# Mutating a minibinder against a Bacillales ribosomal-protein-alanine acetyltransferase

Target sequence: MKPELTGKGKGQQFVEAGIQYIISKSRPDHLTLSVAAFNKRAINVYKKAGFVEEGSFLQETNGGRYLFIKMNYQCY

Starting binder: SRRRYLRALDIIADFLLRYIRKNVADPRKARRARRRIRRVARRARREIRYGDPERALRRGVRRMKRIAMDALDIDPDDGFGNDAPQLSLVANQ

Folding the sequences together gives this model.
């Protein structure tokens, strides 16, 4: 059986669908999230959904400190 | 007000319940997952009302999402594990 040739997996589709549902139902002024800076795939998905990087911070987790990106979705 | 957090929880739970119904082929698996999500949502609502609402929302959403991803056969490492968005609604006034 040939592997799936699309650029999206089940996880990405799930996350994108959830973001769009939340936006459509809540009509928020602002949404915020934090994402690990190394997770470029997730950051790109959030950017496509309309989130903009706003800042960064270090967060201690088990085993060390990691850089996190704060992202905001703004409605105008 | 705690109302924003309750509404956010309900919107997210409604999304998950609908998405499972549409995308989980096995109806028994879908029913079981949806039942578990409703149970988590009820607990999270109590914790939002009587505890720290932001922490309660974050924990409840993480738990419901994990149940949904398992039912959907989504690998938790598919790029969105513990850093999946914990979207918060900010007052629009």
């Amino acid at each position: 059986m040939k592997p799936e040739l699309t650029g999206k997996g089940k996880g990405q589709q799930f996350v994108e669908a959830g973001i769009q549902y939340i936006i459509s139902k809540s009509r928020p002024d602002h949404l915020t999230l934090s994402v690990a800076a190394f997770n470029k795939r997730a950051i790109n998905v959030y950017k496509k959904a309309g989130f903009v990087e706003e800042g960064s911070f270090l967060q201690e987790t088990n085993g060390g400190r990691y850089l996190f990106i704060k992202m905001n979705y703004q409605c105008y | 007000s705690r109302r924003r957090y309750l509404r956010a929880l309900d919107i997210i739970a409604d999304f998950l319940l609908r998405y499972i119904r549409k995308n989980v082929a096995d109806p028994r698996k879908a029913r079981r997952a949806r039942r578990r999500i409703r149970r988590v949502a009820r607990r999270a609502r109590r914790e939002i009302r009587y505890g720290d609402p932001e922490r309660a929302l974050r924990r409840g959403v993480r738990r419901m999402k994990r149940i949904a991803m398992d039912a959907l056969d989504i690998d938790p490492d598919d790029g969105f594990g513990n850093d999946a968005p914990q979207l918060s609604l900010v007052a629009n006034q």

All structures and binding effects described here are computed predictions, not measurements.

## Step 1: L89A

The L89A variant is predicted to keep its affinity. In binder helix 4, L89 rests against L31 on a target strand, while the shorter alanine finds no lasting partner. That contact appears dispensable. The template, meaning the best design so far, remains the starting binder.

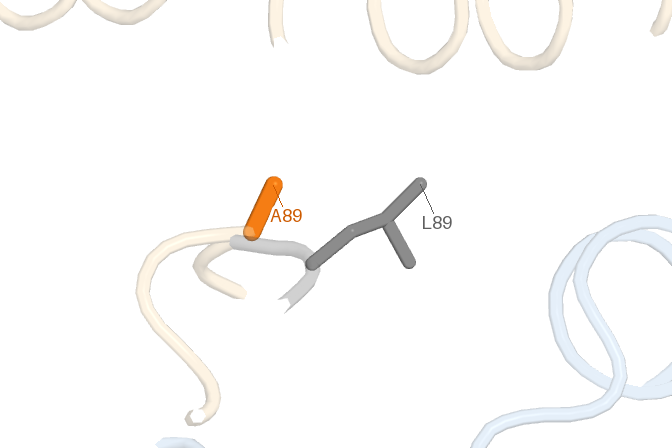
L89A, with the old side chain gray and the new one orange; target residues are blue in the close-ups, but none is near enough to appear here. Only one of the repeated predictions is pictured each time, with dashes for its possible hydrogen bonds; the discussion ignores those that don't recur across predictions.

## Step 2: L89S

In simulations, L89S is predicted to bind about as favorably as the template. Serine also gives up target L31 and only grazes target D29. Neither small residue carries an evident cost, and the template stays.

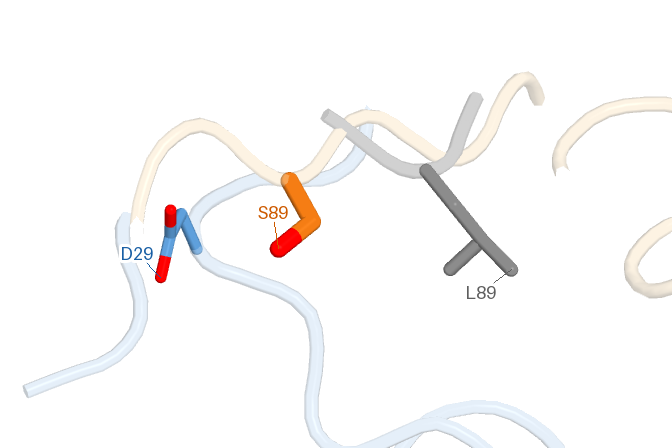
L89S near target D29.

## Step 3: Q86M

Q86M is predicted to be affinity-neutral. In helix 4, Q86 only brushes target L33, whereas methionine lies against target F14 and I22. The pose shifts, bringing binder L89 to target I19 and binder Q93 to target S26. The new contacts bring no clear advantage, and the mutation is not kept.

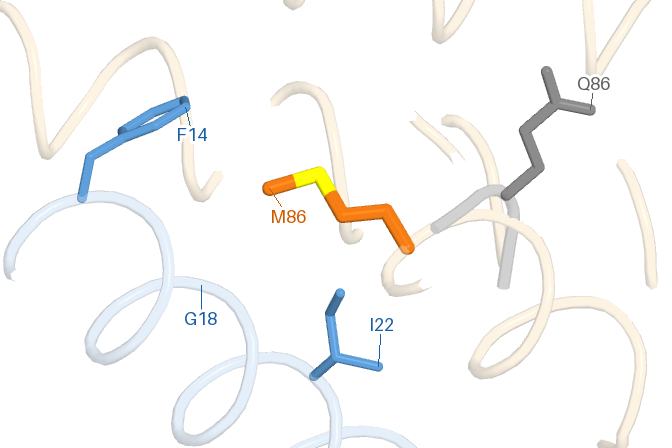
Q86M with target F14, G18 and I22.

## Step 4: I20S+P85I

Given I20S+P85I, the binder is expected to bind better. Position 20, in helix 1, has no stable target contact before or after. In helix 4, P85 sits against target L33, but isoleucine has no steady partner in this model. Elsewhere, binder R18 gains a hydrogen bond to target Y21. The mutated residues' contacts do not explain the gain, and neither can be credited alone. The pair enters the template.

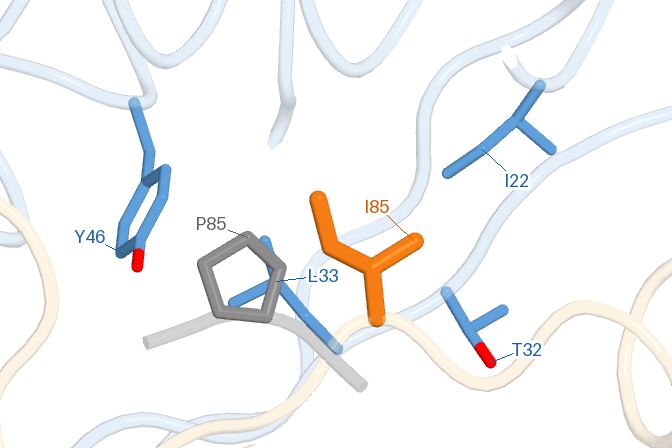
P85I with target I22, T32, L33 and Y46.

## Step 5: F15M

Set against the template, F15M is the weaker predicted binder. From helix 1, F15 covers F14, A17, G18 and Y21 on a target helix; methionine retains only G18 and Y21. Binder G79 gains a backbone hydrogen bond to target N39, while binder F80 loses target Y46. A broad ring probably fills the space over the target's small alanine and glycine better than a flexible chain does. F15 stays.

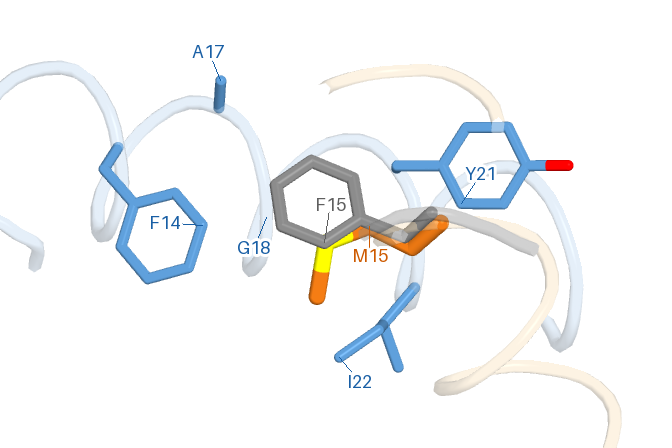
F15M with target F14, A17, G18, Y21 and I22.

## Step 6: M69N

Next to the template, M69N is modelled to bind better. In helix 3, M69 leans on target F14, which asparagine hardly reaches. Binder F80 loses target Y46, but hydrogen bonds form from binder R7 to the backbone of target K25, and from the backbone of binder L72 to target K10. The benefit may be indirect, with the smaller residue letting its neighbors settle. M69N is carried forward.

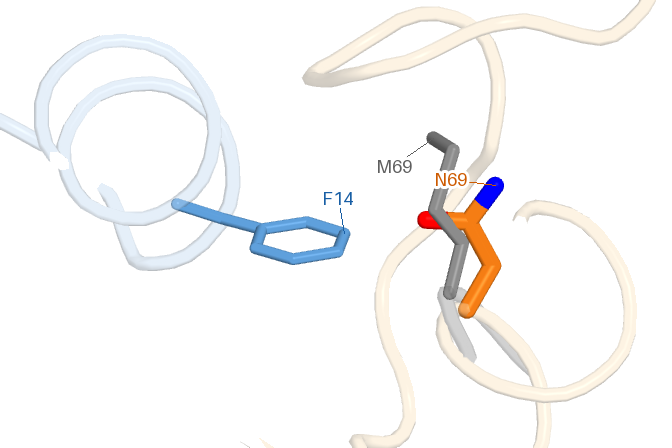
M69N beside target F14.

## Step 7: F80M+Q93R

The F80M+Q93R variant is predicted to lose affinity. At loop position 80, methionine meets target F14 and V15 just as phenylalanine does. At the C-terminus, Q93 hydrogen-bonds to the backbone of target S26, whereas arginine merely skims target H30. The bond from binder R18 to target Y21 also goes. The lost bonds could account for the decline, though either mutation may be responsible. Both are dropped.

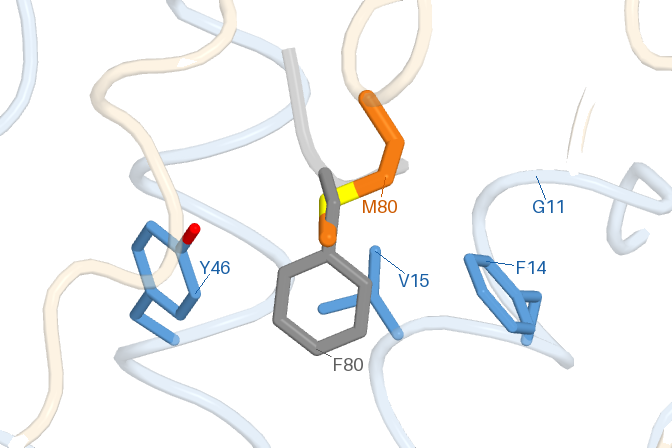
F80M with target G11, F14, V15 and Y46.

## Step 8: A84D

In simulations, A84D is predicted to bind more favorably than the template. In the loop before helix 4, A84 touches target Y46. Aspartate instead lies against target S34 and hydrogen-bonds to its backbone, a natural role for a carboxylate beside a strand. Neighboring binder D83 gains contact with target L33 and Y46, including a hydrogen bond to the tyrosine. These bonds plausibly anchor the loop, and A84D joins the template.

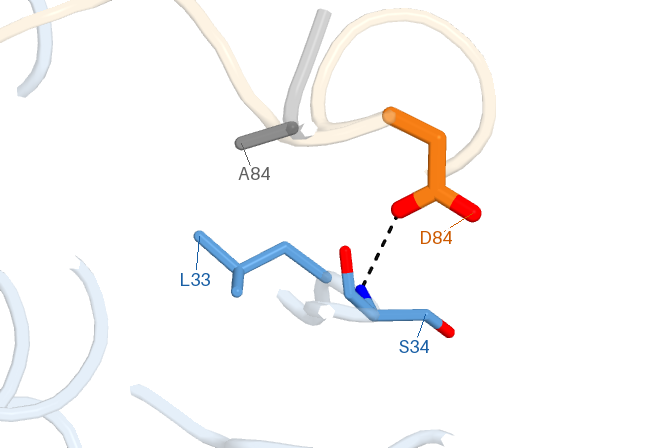
A84D with target L33 and S34.

## Step 9: F15I+D83L

F15I+D83L is predicted to reduce affinity sharply. The variant cannot be placed reliably on the target, so its contacts are unknown. Isoleucine removes the ring spanning target F14 to Y21, and leucine cannot make the D83 hydrogen bond to target Y46. Either loss could matter, and the template is unchanged.

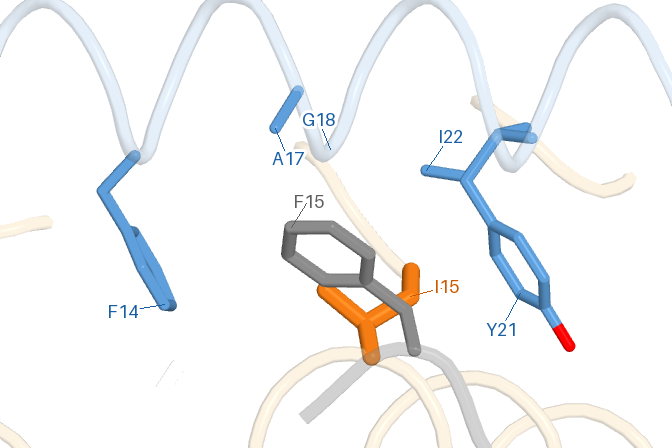
F15I with target F14, A17, G18, Y21 and I22.

## Step 10: R18P

With R18P, the binder is expected to bind far worse. R18 lies along target Y21, and the proline variant yields no trustworthy pose. Proline lacks the amide hydrogen a helix needs, so it probably distorts helix 1 as well as removing that contact. R18 stays.

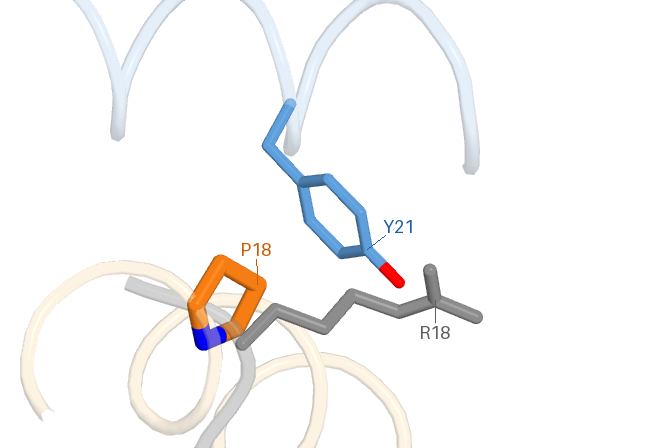
R18P, overlaid on the template's pose, with target Y21.

## Step 11: L72P+L89I

Against the template, L72P+L89I is a much weaker predicted binder. At the end of helix 3, L72 touches target F14 and makes a backbone hydrogen bond to target K10; proline does neither. L89, by now resting on target I22, keeps that partner as isoleucine.

The pose shifts. Binder L87, S88 and V90 gain contacts with target L33, T32 and H30, respectively, but binder D73 and I74 lose target K10, and binder Y19 loses target A17. Proline is the likelier cause, although it is not tested alone. Neither mutation is kept.

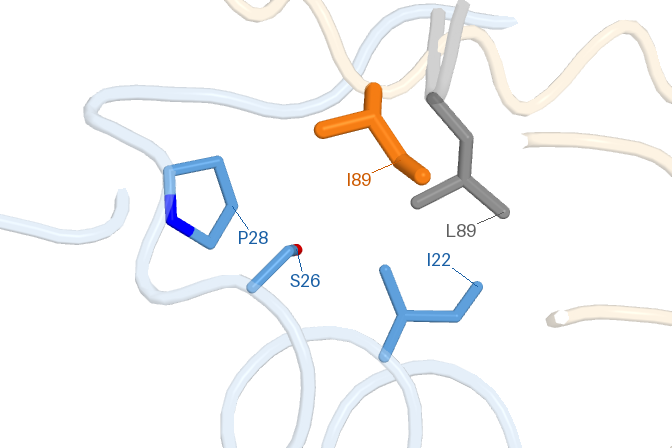
L89I with target I22, S26 and P28.

## Step 12: N82D

Compared with the template, N82D is computed to bind about equally well. This loop asparagine makes only glancing contact with target S34, V35, N39 and Y46, and aspartate does the same without N39. So loose a position seems indifferent to the added charge. The template stands.

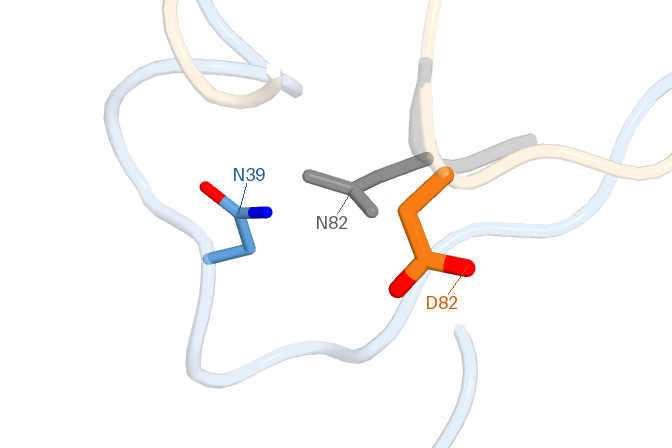
N82D near target N39.

## Step 13: I12P

The I12P variant is predicted to lose affinity. In helix 1, I12 meets target I22, a hydrophobic pairing that proline does not maintain. Binder D83 also loses target L33 and Y46, while binder L87 and A91 pick up target L33 and H30. Lost packing and helix strain may both contribute. I12 is retained.

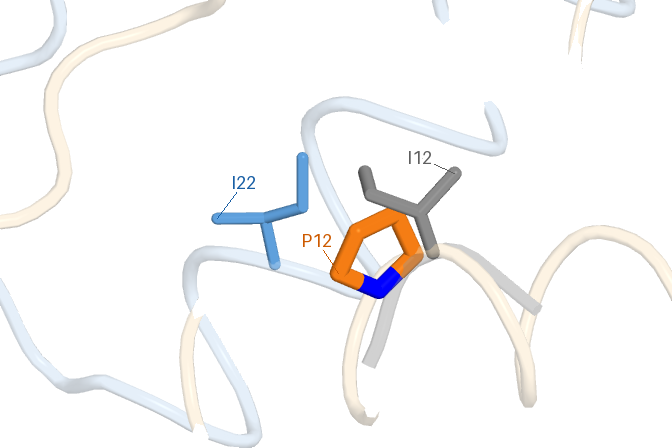
I12P beside target I22.

## Step 14: D84F

In simulations, D84F is predicted to bind far less favorably than the template. Phenylalanine forfeits the hydrogen bond to the backbone of target S34 and only brushes target S34, Q59 and F68. The pose moves, breaking hydrogen bonds from binder D77 to target N39 and from binder S88 to the backbone of target T32, and parting binder I85 from target I22. Alanine also lacks the S34 bond, so the ring's bulk may add to the cost. D84 stays.

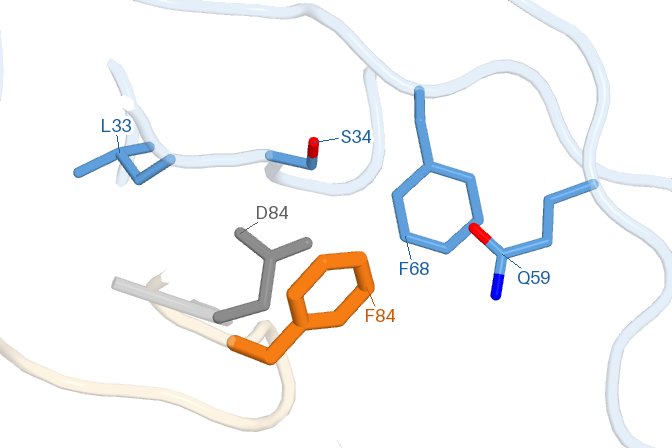
D84F with target L33, S34, Q59 and F68.

## Step 15: I74V+D75V

I74V+D75V is predicted to be strongly affinity-reducing. In the loop after helix 3, I74 nestles against target K10, G11 and F14, and D75 forms a salt bridge with target R41. The variant has no dependable pose. Valine shortens the first side chain and removes the charge of the second, but the effects cannot be separated. Both are discarded.

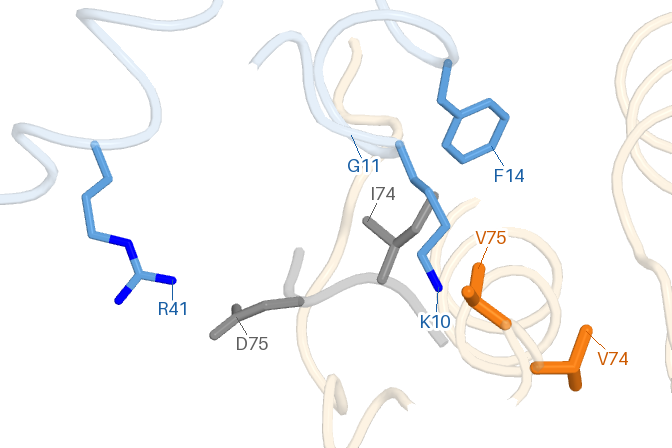
I74V+D75V, overlaid on the template's pose, with target K10, G11, F14 and R41.

## Step 16: F80Y

Given F80Y, the binder is expected to bind worse. Tyrosine keeps the contacts with target F14 and V15, yet binder I12 loses target I22, and binder D77 loses its hydrogen bonds to target N39 and the A42 backbone. The added hydroxyl may fit poorly in this hydrophobic spot and displace the loop. F80 stays.

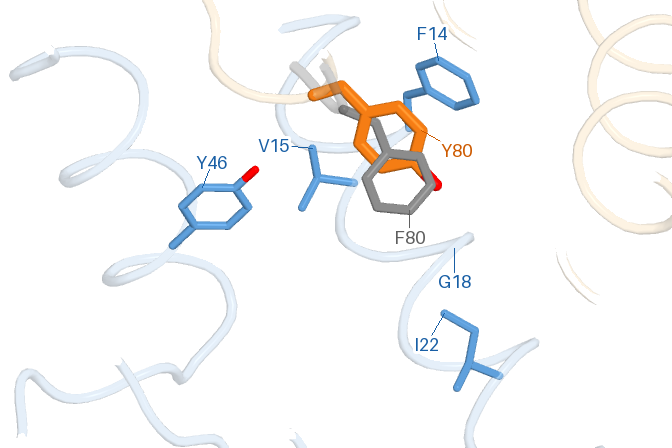
F80Y with target F14, V15, G18, I22 and Y46.

## What the target wants from a binder

The best design is the template from step 8, carrying I20S+M69N+A84D+P85I. It is predicted to bind far better than the starting binder, with a confidently modelled interface.

Final binder: SRRRYLRALDIIADFLLRYSRKNVADPRKARRARRRIRRVARRARREIRYGDPERALRRGVRRMKRIANDALDIDPDDGFGNDDIQLSLVANQ

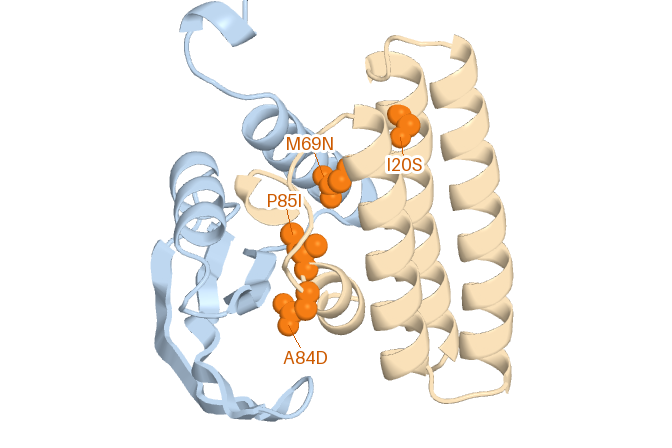
The final complex, with the target pale blue, the binder pale orange and the side chains that differ from the start as orange spheres.

The predictions favor hydrophobic cover for the target helix running from K10 to K25. Binder I11, I12, F15, L16, Y19, L72, I74 and F80 supply much of it, with D14 and R18 flanking target Y21, and I85 and L89 reaching target I22. Phenylalanine is the best residue tried at both 15 and 80.

In the binder's long loop, the models favor short acidic side chains. D75 and D78 pair with target R41, D77 bonds to target N39, D83 to target Y46, and D84 to the backbone of target S34. Of these, only D84 is tested by single mutations.

Position 69 does better with asparagine than methionine, while 82, 86 and 89 tolerate the single changes tried, the last two on the starting design. The predictions argue against prolines in the contacting parts of helices 1 and 3, a bulky ring at 84, a hydroxyl on the ring at 80, and replacing the loop's bonded aspartates with hydrophobic residues.